The binder, an antibody Fv, covers a surface of mixed structure on a PadR N-terminal domain-containing transcription regulator from Bacteroidota. The patch takes in parts of helices, strands and loops, with many polar and charged side chains among a few hydrophobic ones.

Target sequence: MKKYQLGEFEEVVLLTICILNNDAYSIAIKDEIESRLARTVSMGALHTALVRLEDKGYLKSFAGESTEERAGRPKRYFKITSLGKKAMQHAKSTRDELWQAIPQTVWQANLATN

Starting design: VH: QVQLQESGPGLVKPSETLSLTCTVSGFSMKTHNFHWVRQAPGKGLEWLGVIDGDGGTQYNTPFTSRLTISVDTSKNQFSLKLSSVTAADTAVYYCARRALKALAHWGQGTLVTVSS VL: EIVLTQSPDFQSVTPKEKVTITCRASQSIDTKLHWYQQKPDQSPKLLIKHASTLVKGIPSRFSGSGSGTDFTLTINSLEAEDAATYYCQQSYTGLVTFGQGTKLEIK

Folding the sequences together gives this model.
């Protein structure tokens, strides 16, 4: 079976689009990532990720409603597809399985007397 | 211009299902999030849940067993059904549209009284 | 669950005075906090979005500030028409939470 392909930044972008849910245009996505993760994001890097995610079928884009502040120029919005949801859920599930497999001894700071 | 209008019966008997519809005009429903909020007399605002244009829902935790929100984009409508109502469900019910993370557009509200 | 606690619950105020209403979140919500005004027998009206952005058409005497957990709505020169109940609302999570409300009445 084919495995879903989702890079780390692509996953962050998908998660952020889901958080914004119907408010996900490029500047909002950039601002949300930088605000929540304290992580600098260039518009170029974001645009590249959005193009790759759309090419993989994980996103679709559409023109939103015009606003009075931007008359005649609607924002381009992004929405996750069913395939994108599956890819994101798979990435989470795989990571959760690996986390669960970590022996507890890795996390314990023991002061052994023996 | 965006407009939302609640409609439905103003009186519902205890143990029955409260059913309301919100009619939306002035924009496409497919790309927006729509909310139900209620307010008991003299009390604060209580969020019930949200639906997007694809039918995805999220409900406030106390209502997960009794609440159903649905959308019919061909009619520009979304609906609320609240089952097994009691007098505690007497409230003004508002529909609202989210824009840029805030509830920017509200209906006028409809009072629903639960009484025998 | 994010709890929003407003203060005060009620305030009797004199026209022309400065009024300050606070909203405290039980965890950091960044700037994802919005303010609403509700006059008697009316629907809520959005005043401030994203903590400090004044909504188009709202009088400039209204302002908002804060980030993280502590937020403030300010009315710099109260007018009689500002007698209303004010609510804060968070959008940090997929759930919506309102504060309990702050009622302003005119002396």
């Amino acid at each position: 079976m084919k495995k879903y392909q989702l890079g780390e930044f692509e996953e962050v972008v998908l998660l952020t689009i889901c958080i914004l849910n119907n408010d996900a245009y490029s500047i909002a996505i950039k601002d949300e990532i930088e605000s929540r993760l304290a992580r600098t994001v260039s518009m170029g890097a974001l645009h590249t990720a959005l193009v790759r995610l759309e090419d993989k079928g994980y996103l679709k884009s559409f023109a939103g409603e015009s606003t009075e502040e931007r008359a005649g120029r609607p924002k381009r919005y992004f929405k996750i597809t069913s395939l994108g949801k599956k890819a994101m859920q798979h990435a989470k599930s795989t990571r959760d399985e690996l986390w669960q497999a970590i022996p507890q001894t890795v996390w314990q700071a023991n002061l052994a007397t023996n | 211009q965006v407009q939302l209008q609640e409609s439905g019966p103003g009186l519902v008997k205890p143990s029955e299902t409260l059913s309301l519809t919100c009619t939306v005009s002035g924009f496409s429903m497919k790309t927006h999030n729509f909310h139900w909020v209620r307010q008991a007399p003299g009390k604060g605002l209580e969020w019930l849940g949200v639906i997007d244009g694809d039918g995805g829902t999220q409900y406030n935790t106390p209502f997960t067993s009794r609440l159903t929100i649905s959308v019919d984009t061909s009619k520009n409508q979304f609906s609320l059904k609240l089952s097994s109502v009691t007098a505690a469900d007497t409230a003004v019910y508002y529909c609202a549209r989210r824009a840029l993370k805030a509830l920017a557009h509200w209906g006028q509200g409809t009072l629903v009284t639960v009484s025998s | 669950e994010i709890v929003l606690t407003q203060s005060p619950d009620f305030q009797s105020v004199t026209p022309k005075e400065k009024v300050t209403i606070t909203c405290r979140a039980s965890q950091s919500i960044d700037t994802k906090l919005h303010w609403y005004q509700q006059k008697p027998d009316q629907s809520p009206k959005l005043l401030i979005k994203h903590a400090s952005t004044l909504v188009k058409g709202i009088p400039s005497r209204f302002s908002g500030s804060g980030s993280g957990t502590d937020f403030t709505l300010t009315i710099n020169s109260l007018e009689a028409e500002d007698a209303a109940t004010y609510y804060c609302q968070q959008s940090y999570t997929g759930l919506v939470t309102f504060g309990q409300g702050t009622k302003l009445e005119i002396k």

None of these binders has been made or tested, and all structures and effects on binding are computed predictions. The prefixes H: and L: mark the binder's heavy and light chains, and residues without a prefix belong to the target. Numbering runs sequentially along each chain. Each trial builds on the best design so far, initially the starting design, and is compared with it.

Trial 1. What does H:D54W, a tryptophan in place of an aspartate in CDR-H2, do to the design?

Result: Predicted binding is weaker. H:D54 forms a salt bridge with K79 on a target strand, and tryptophan offers bulk without the charge. The variant cannot be placed confidently on the target, so its contacts are unknown.

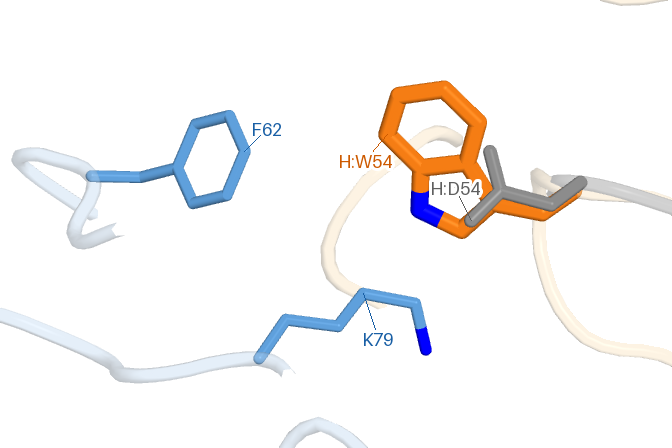
H:D54W beside F62 and K79, with the old side chain gray, the new one orange and the target's residues blue. Throughout, dashed lines are the polar contacts of just the one model drawn; the discussion ignores those that don't recur across predictions.

Trial 2. How does the design respond to L:Y92A in CDR-L3?

Result: It ranks far worse, with no reliable binding pose. The tyrosine lies against the helical residue R36 and also hydrogen-bonds to it through the binder's backbone. Alanine still has that backbone, so the missing ring is the likely problem.

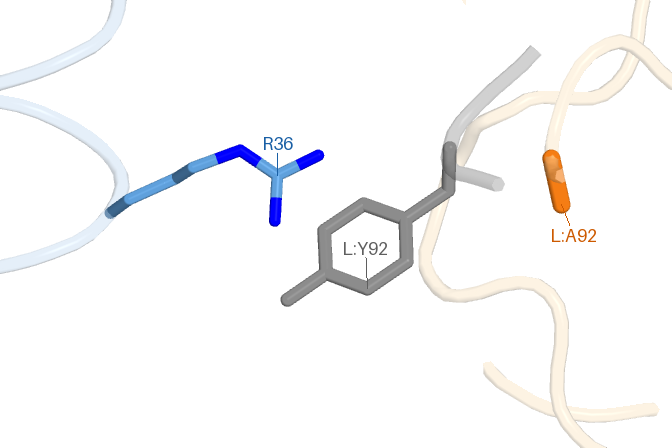
L:Y92A next to the target's R36.

Trial 3. What follows from H:R98Y in CDR-H3?

Result: The variant is predicted to bind far more weakly. Arginine hydrogen-bonds to the backbone of L20 and forms a salt bridge with D23. A rigid ring may fit this spot poorly, though the new complex is too uncertain to show it.

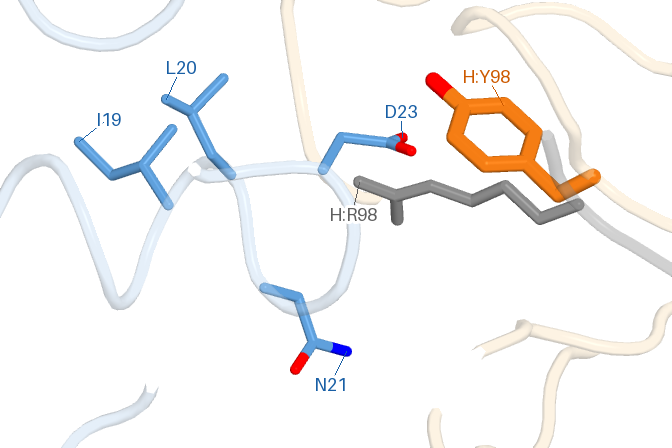
H:R98Y among I19, L20, N21 and D23.

Trial 4. What happens when H:G26N in CDR-H1 is paired with H:K101R in CDR-H3?

Result: The pair ranks about the same and is not kept. Position H:26 has no steady contact in either form. At H:101, arginine preserves the backbone hydrogen bond to D23 but trades the salt bridge with E32 for a hydrogen bond to the backbone of I19. Elsewhere, H:H32 loses its backbone hydrogen bond to N22.

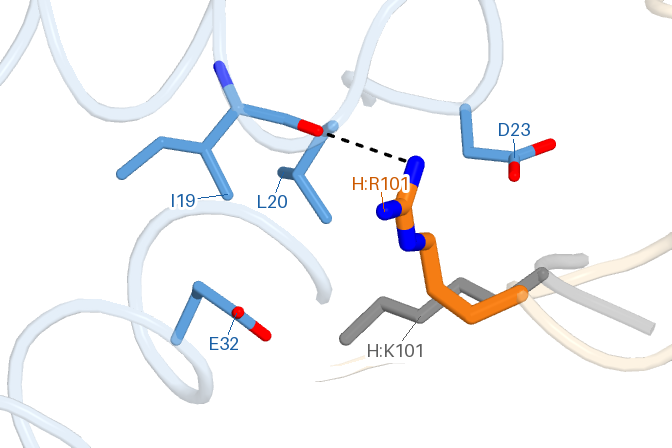
H:K101R with I19, L20, D23 and E32.

Trial 5. How do neighboring glutamines in CDR-H3, H:R98Q and H:A99Q, fare?

Result: Predicted binding is stronger, and this becomes the best design so far. H:Q98 hydrogen-bonds to D23, replacing arginine's salt bridge there and its bond to L20. H:Q99 only grazes D23, as alanine does, and also brushes T67. Meanwhile H:K101 gives up E32 for a hydrogen bond to the backbone of I19. Because the replacements come together, neither can take the credit alone.

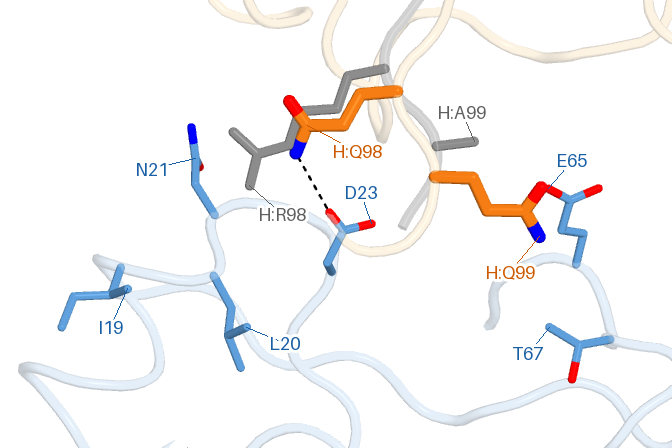
H:R98Q and H:A99Q with I19, L20, N21, D23, E65 and T67.

Trial 6. With the glutamines in place, what is the effect of H:D54F?

Result: The design ranks far worse. Phenylalanine cannot form the salt bridge with K79, and no dependable pose emerges. As with tryptophan, a large ring seems ill suited to this position.

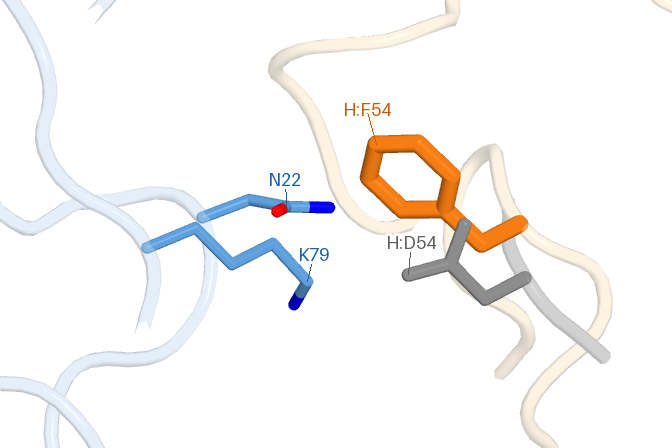
H:D54F near N22 and K79.

Trial 7. What about reversing the charge there, with H:D54R?

Result: Predicted binding is far weaker, and the binder's placement is uncertain. A long, positive side chain replaces the partner of the positive K79, so repulsion or crowding could be responsible.

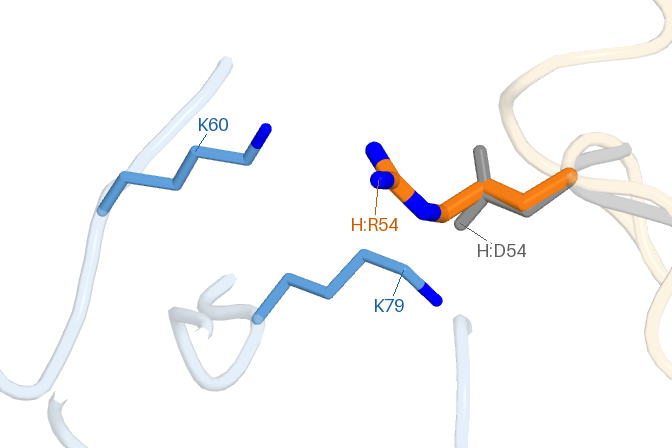
H:D54R laid onto the earlier design's pose, near K60 and K79.

Trial 8. What do H:H32Q and H:N33L do together in CDR-H1?

Result: The variant is far inferior by the score and has no trustworthy pose. H:H32 only skims N22 and E65, whereas H:N33 hydrogen-bonds to N22 and the backbone of N21. Leucine's side chain cannot make such bonds, which makes it the likelier cause, although the pair does not isolate it.

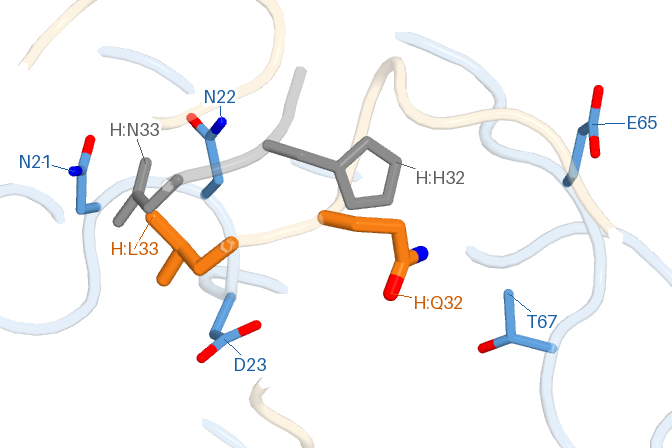
H:N33L and H:H32Q with N21, N22, D23, E65 and T67.

Trial 9. And if H:N33L comes with L:D30E in CDR-L1?

Result: This pair also ranks far worse, and its contacts cannot be assigned with confidence. L:D30 has only a light touch on S35 and R36, and glutamate keeps its charge. Suspicion again falls on leucine facing the polar N21 and N22, without proof.

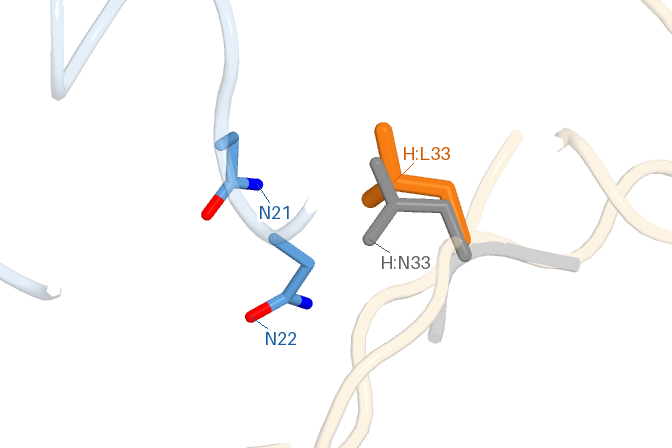
H:N33L laid onto the earlier design's pose, beside N21 and N22.

Trial 10. How does H:L100D, an acid for a hydrophobic residue in CDR-H3, affect the design?

Result: It is predicted to bind far more tightly, and the replacement is carried forward. The backbone hydrogen bond to D23 persists, leucine's packing against Y25 goes, and the new carboxylate sits near the equally negative D23. That would ordinarily be unfavorable, so these contacts do not explain the gain.

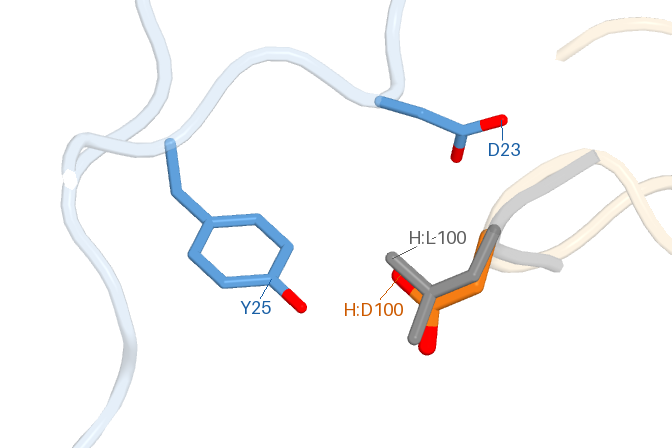
H:L100D beside D23 and Y25.

Trial 11. What happens when H:D100M makes that position hydrophobic again?

Result: The variant ranks worse, so aspartate stays. Methionine keeps the backbone bond and rests against D23 and Y25, but H:R97 loses its salt bridge with E65 and H:K101 its packing against L20. A larger, nonpolar residue here may disturb how the rest of the loop sits.

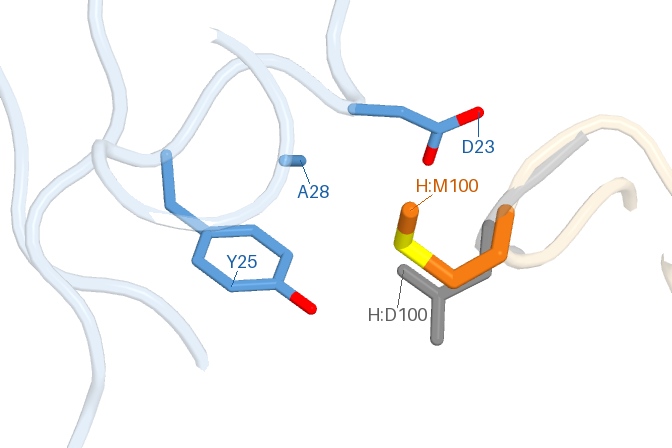
H:D100M with D23, Y25 and A28.

Trial 12. Where does H:D52Q in CDR-H2 leave the design?

Result: Predicted binding is weaker. Glutamine hydrogen-bonds to N21 just as aspartate does, but H:N33 loses its bond to the backbone of N21. The extra length or the missing charge may suit this loop less well.

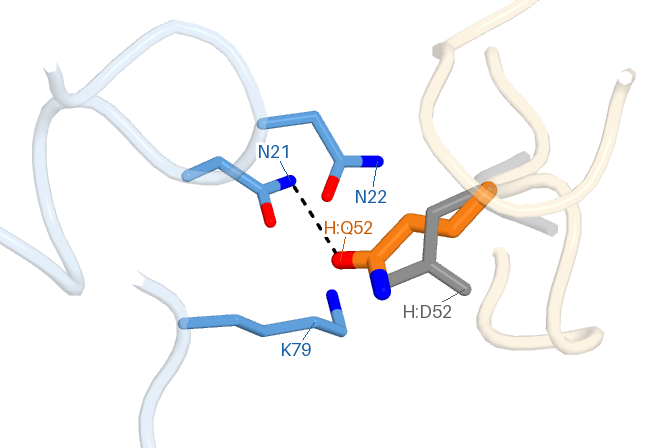
H:D52Q near N21, N22 and K79.

Trial 13. What comes of exchanging a hydroxyl for a methyl group with H:T31V in CDR-H1?

Result: The ranking is essentially unchanged, and threonine stays. Both side chains lean on F62 in a target strand, suggesting that their shared shape matters more than the hydroxyl.

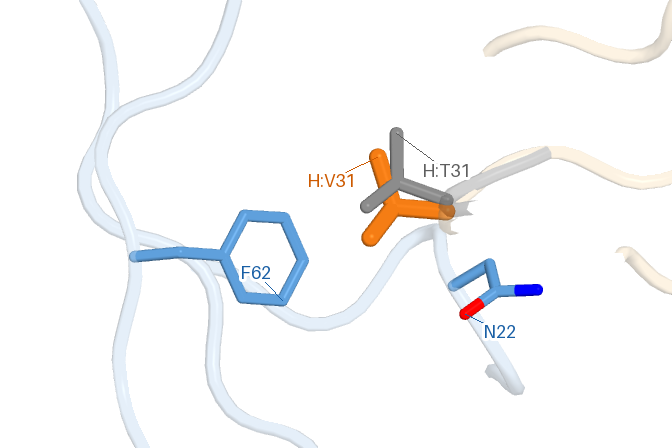
H:T31V with N22 and F62.

Trial 14. How does L:Y92F compare with the best design so far?

Result: Predicted binding is about the same, and tyrosine is retained. Phenylalanine reproduces both the packing and the backbone hydrogen bond with R36. Set beside the alanine trial, this points to the ring as the useful part.

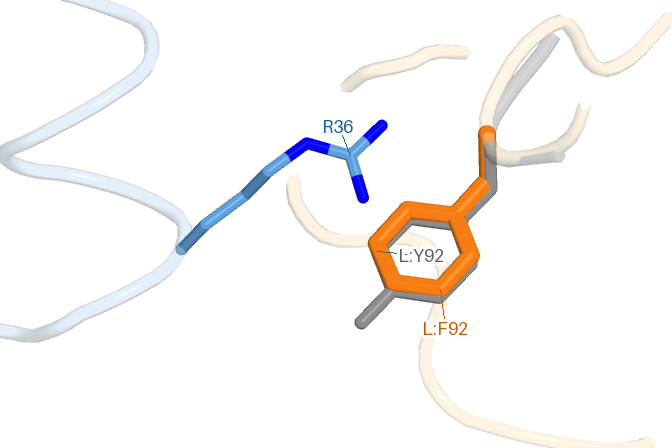
L:Y92F beside R36.

Trial 15. What does the shorter side chain of H:N33S do?

Result: The variant is about level by the score and is not adopted. Serine keeps the hydrogen bond to N22 but not the one to the backbone of N21. H:K101 gains packing against D23, while H:D54 loses its salt bridge with K79. Neither lost contact seems indispensable, so their loss alone may not explain the earlier setbacks at H:52 and H:54.

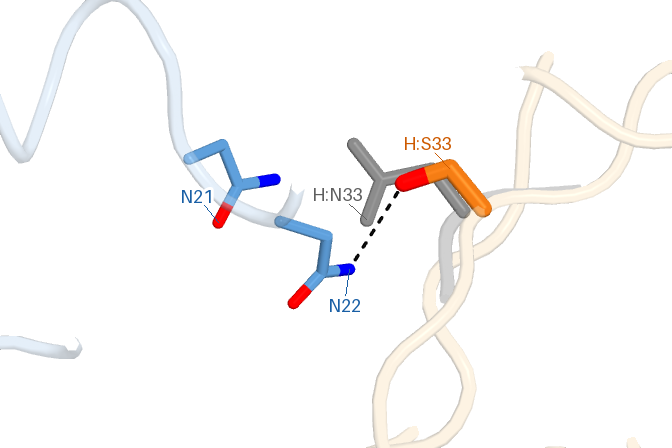
H:N33S with N21 and N22.

Trial 16. What is the effect of L:D30I, a branched hydrocarbon in place of an acid in CDR-L1?

Result: The design ranks better and becomes the best design so far. Aspartate by now rests against S35, whereas isoleucine lies against both S35 and R36. It probably benefits from covering the nonpolar stretch of the arginine's side chain.

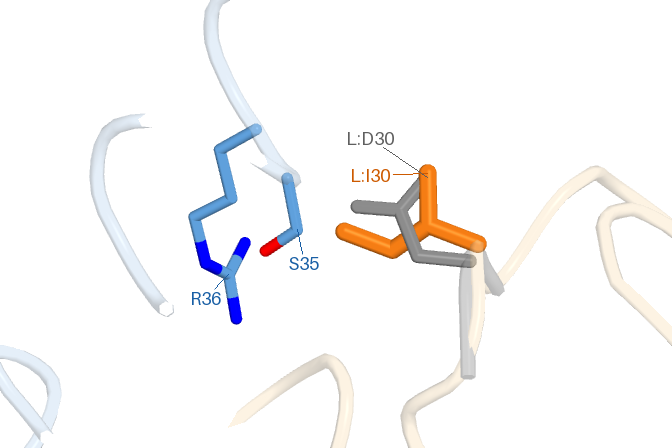
L:D30I next to S35 and R36.

Trial 17. How does removing a positive charge from CDR-H3 with H:K101M play out?

Result: Predicted binding hardly changes, and lysine stays. Methionine loses the hydrogen bond to the backbone of I19, keeps the packing against L20 and the backbone bond to D23, and adds packing against D23. The charge appears to be optional.

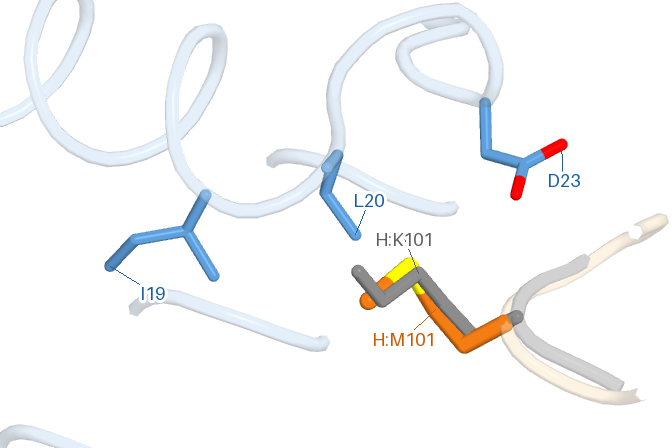
H:K101M with I19, L20 and D23.

The best design overall is that of trial 16, which carries H:R98Q, H:A99Q, H:L100D and L:D30I. It ranks far better than the start, and its interface is predicted with confidence.

Final design: VH: QVQLQESGPGLVKPSETLSLTCTVSGFSMKTHNFHWVRQAPGKGLEWLGVIDGDGGTQYNTPFTSRLTISVDTSKNQFSLKLSSVTAADTAVYYCARQQDKALAHWGQGTLVTVSS VL: EIVLTQSPDFQSVTPKEKVTITCRASQSIITKLHWYQQKPDQSPKLLIKHASTLVKGIPSRFSGSGSGTDFTLTINSLEAEDAATYYCQQSYTGLVTFGQGTKLEIK

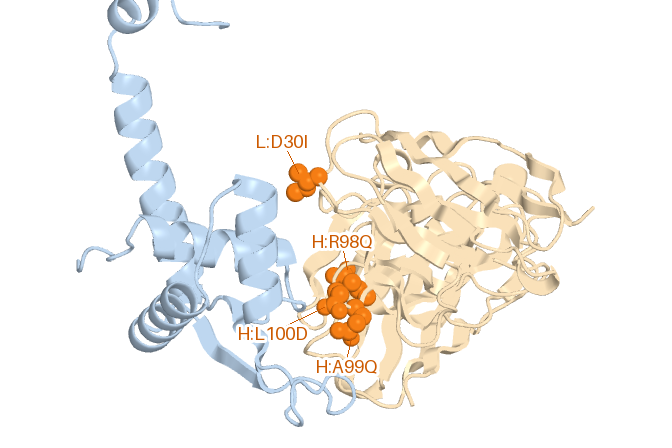
The whole final complex, with the target pale blue, the binder pale orange and the side chains that differ from the start as orange spheres.

The predictions favor a binder that meets the target's loop from N21 to D23 with modestly sized polar side chains: asparagine or serine at H:33, aspartate at H:52, and glutamine at H:98, tried only alongside H:Q99. At H:100 they prefer aspartate to leucine or methionine. In the final model it hydrogen-bonds to Y25 and lies against it, which may offset its closeness to D23. H:101 accepts a long side chain, charged or not, while its backbone holds D23.

Around this center, the favored design pairs H:D54 with K79, H:R97 with E65 and L:K32 with E32. Packing comes from a small branched residue at H:31 against F62, and from isoleucine at L:30 and an aromatic ring at L:92 against the helix bearing R36. The predictions argue against bulky aromatic or positive residues at H:54, glutamine at H:52, tyrosine at H:98, alanine at L:92 and, probably, leucine at H:33.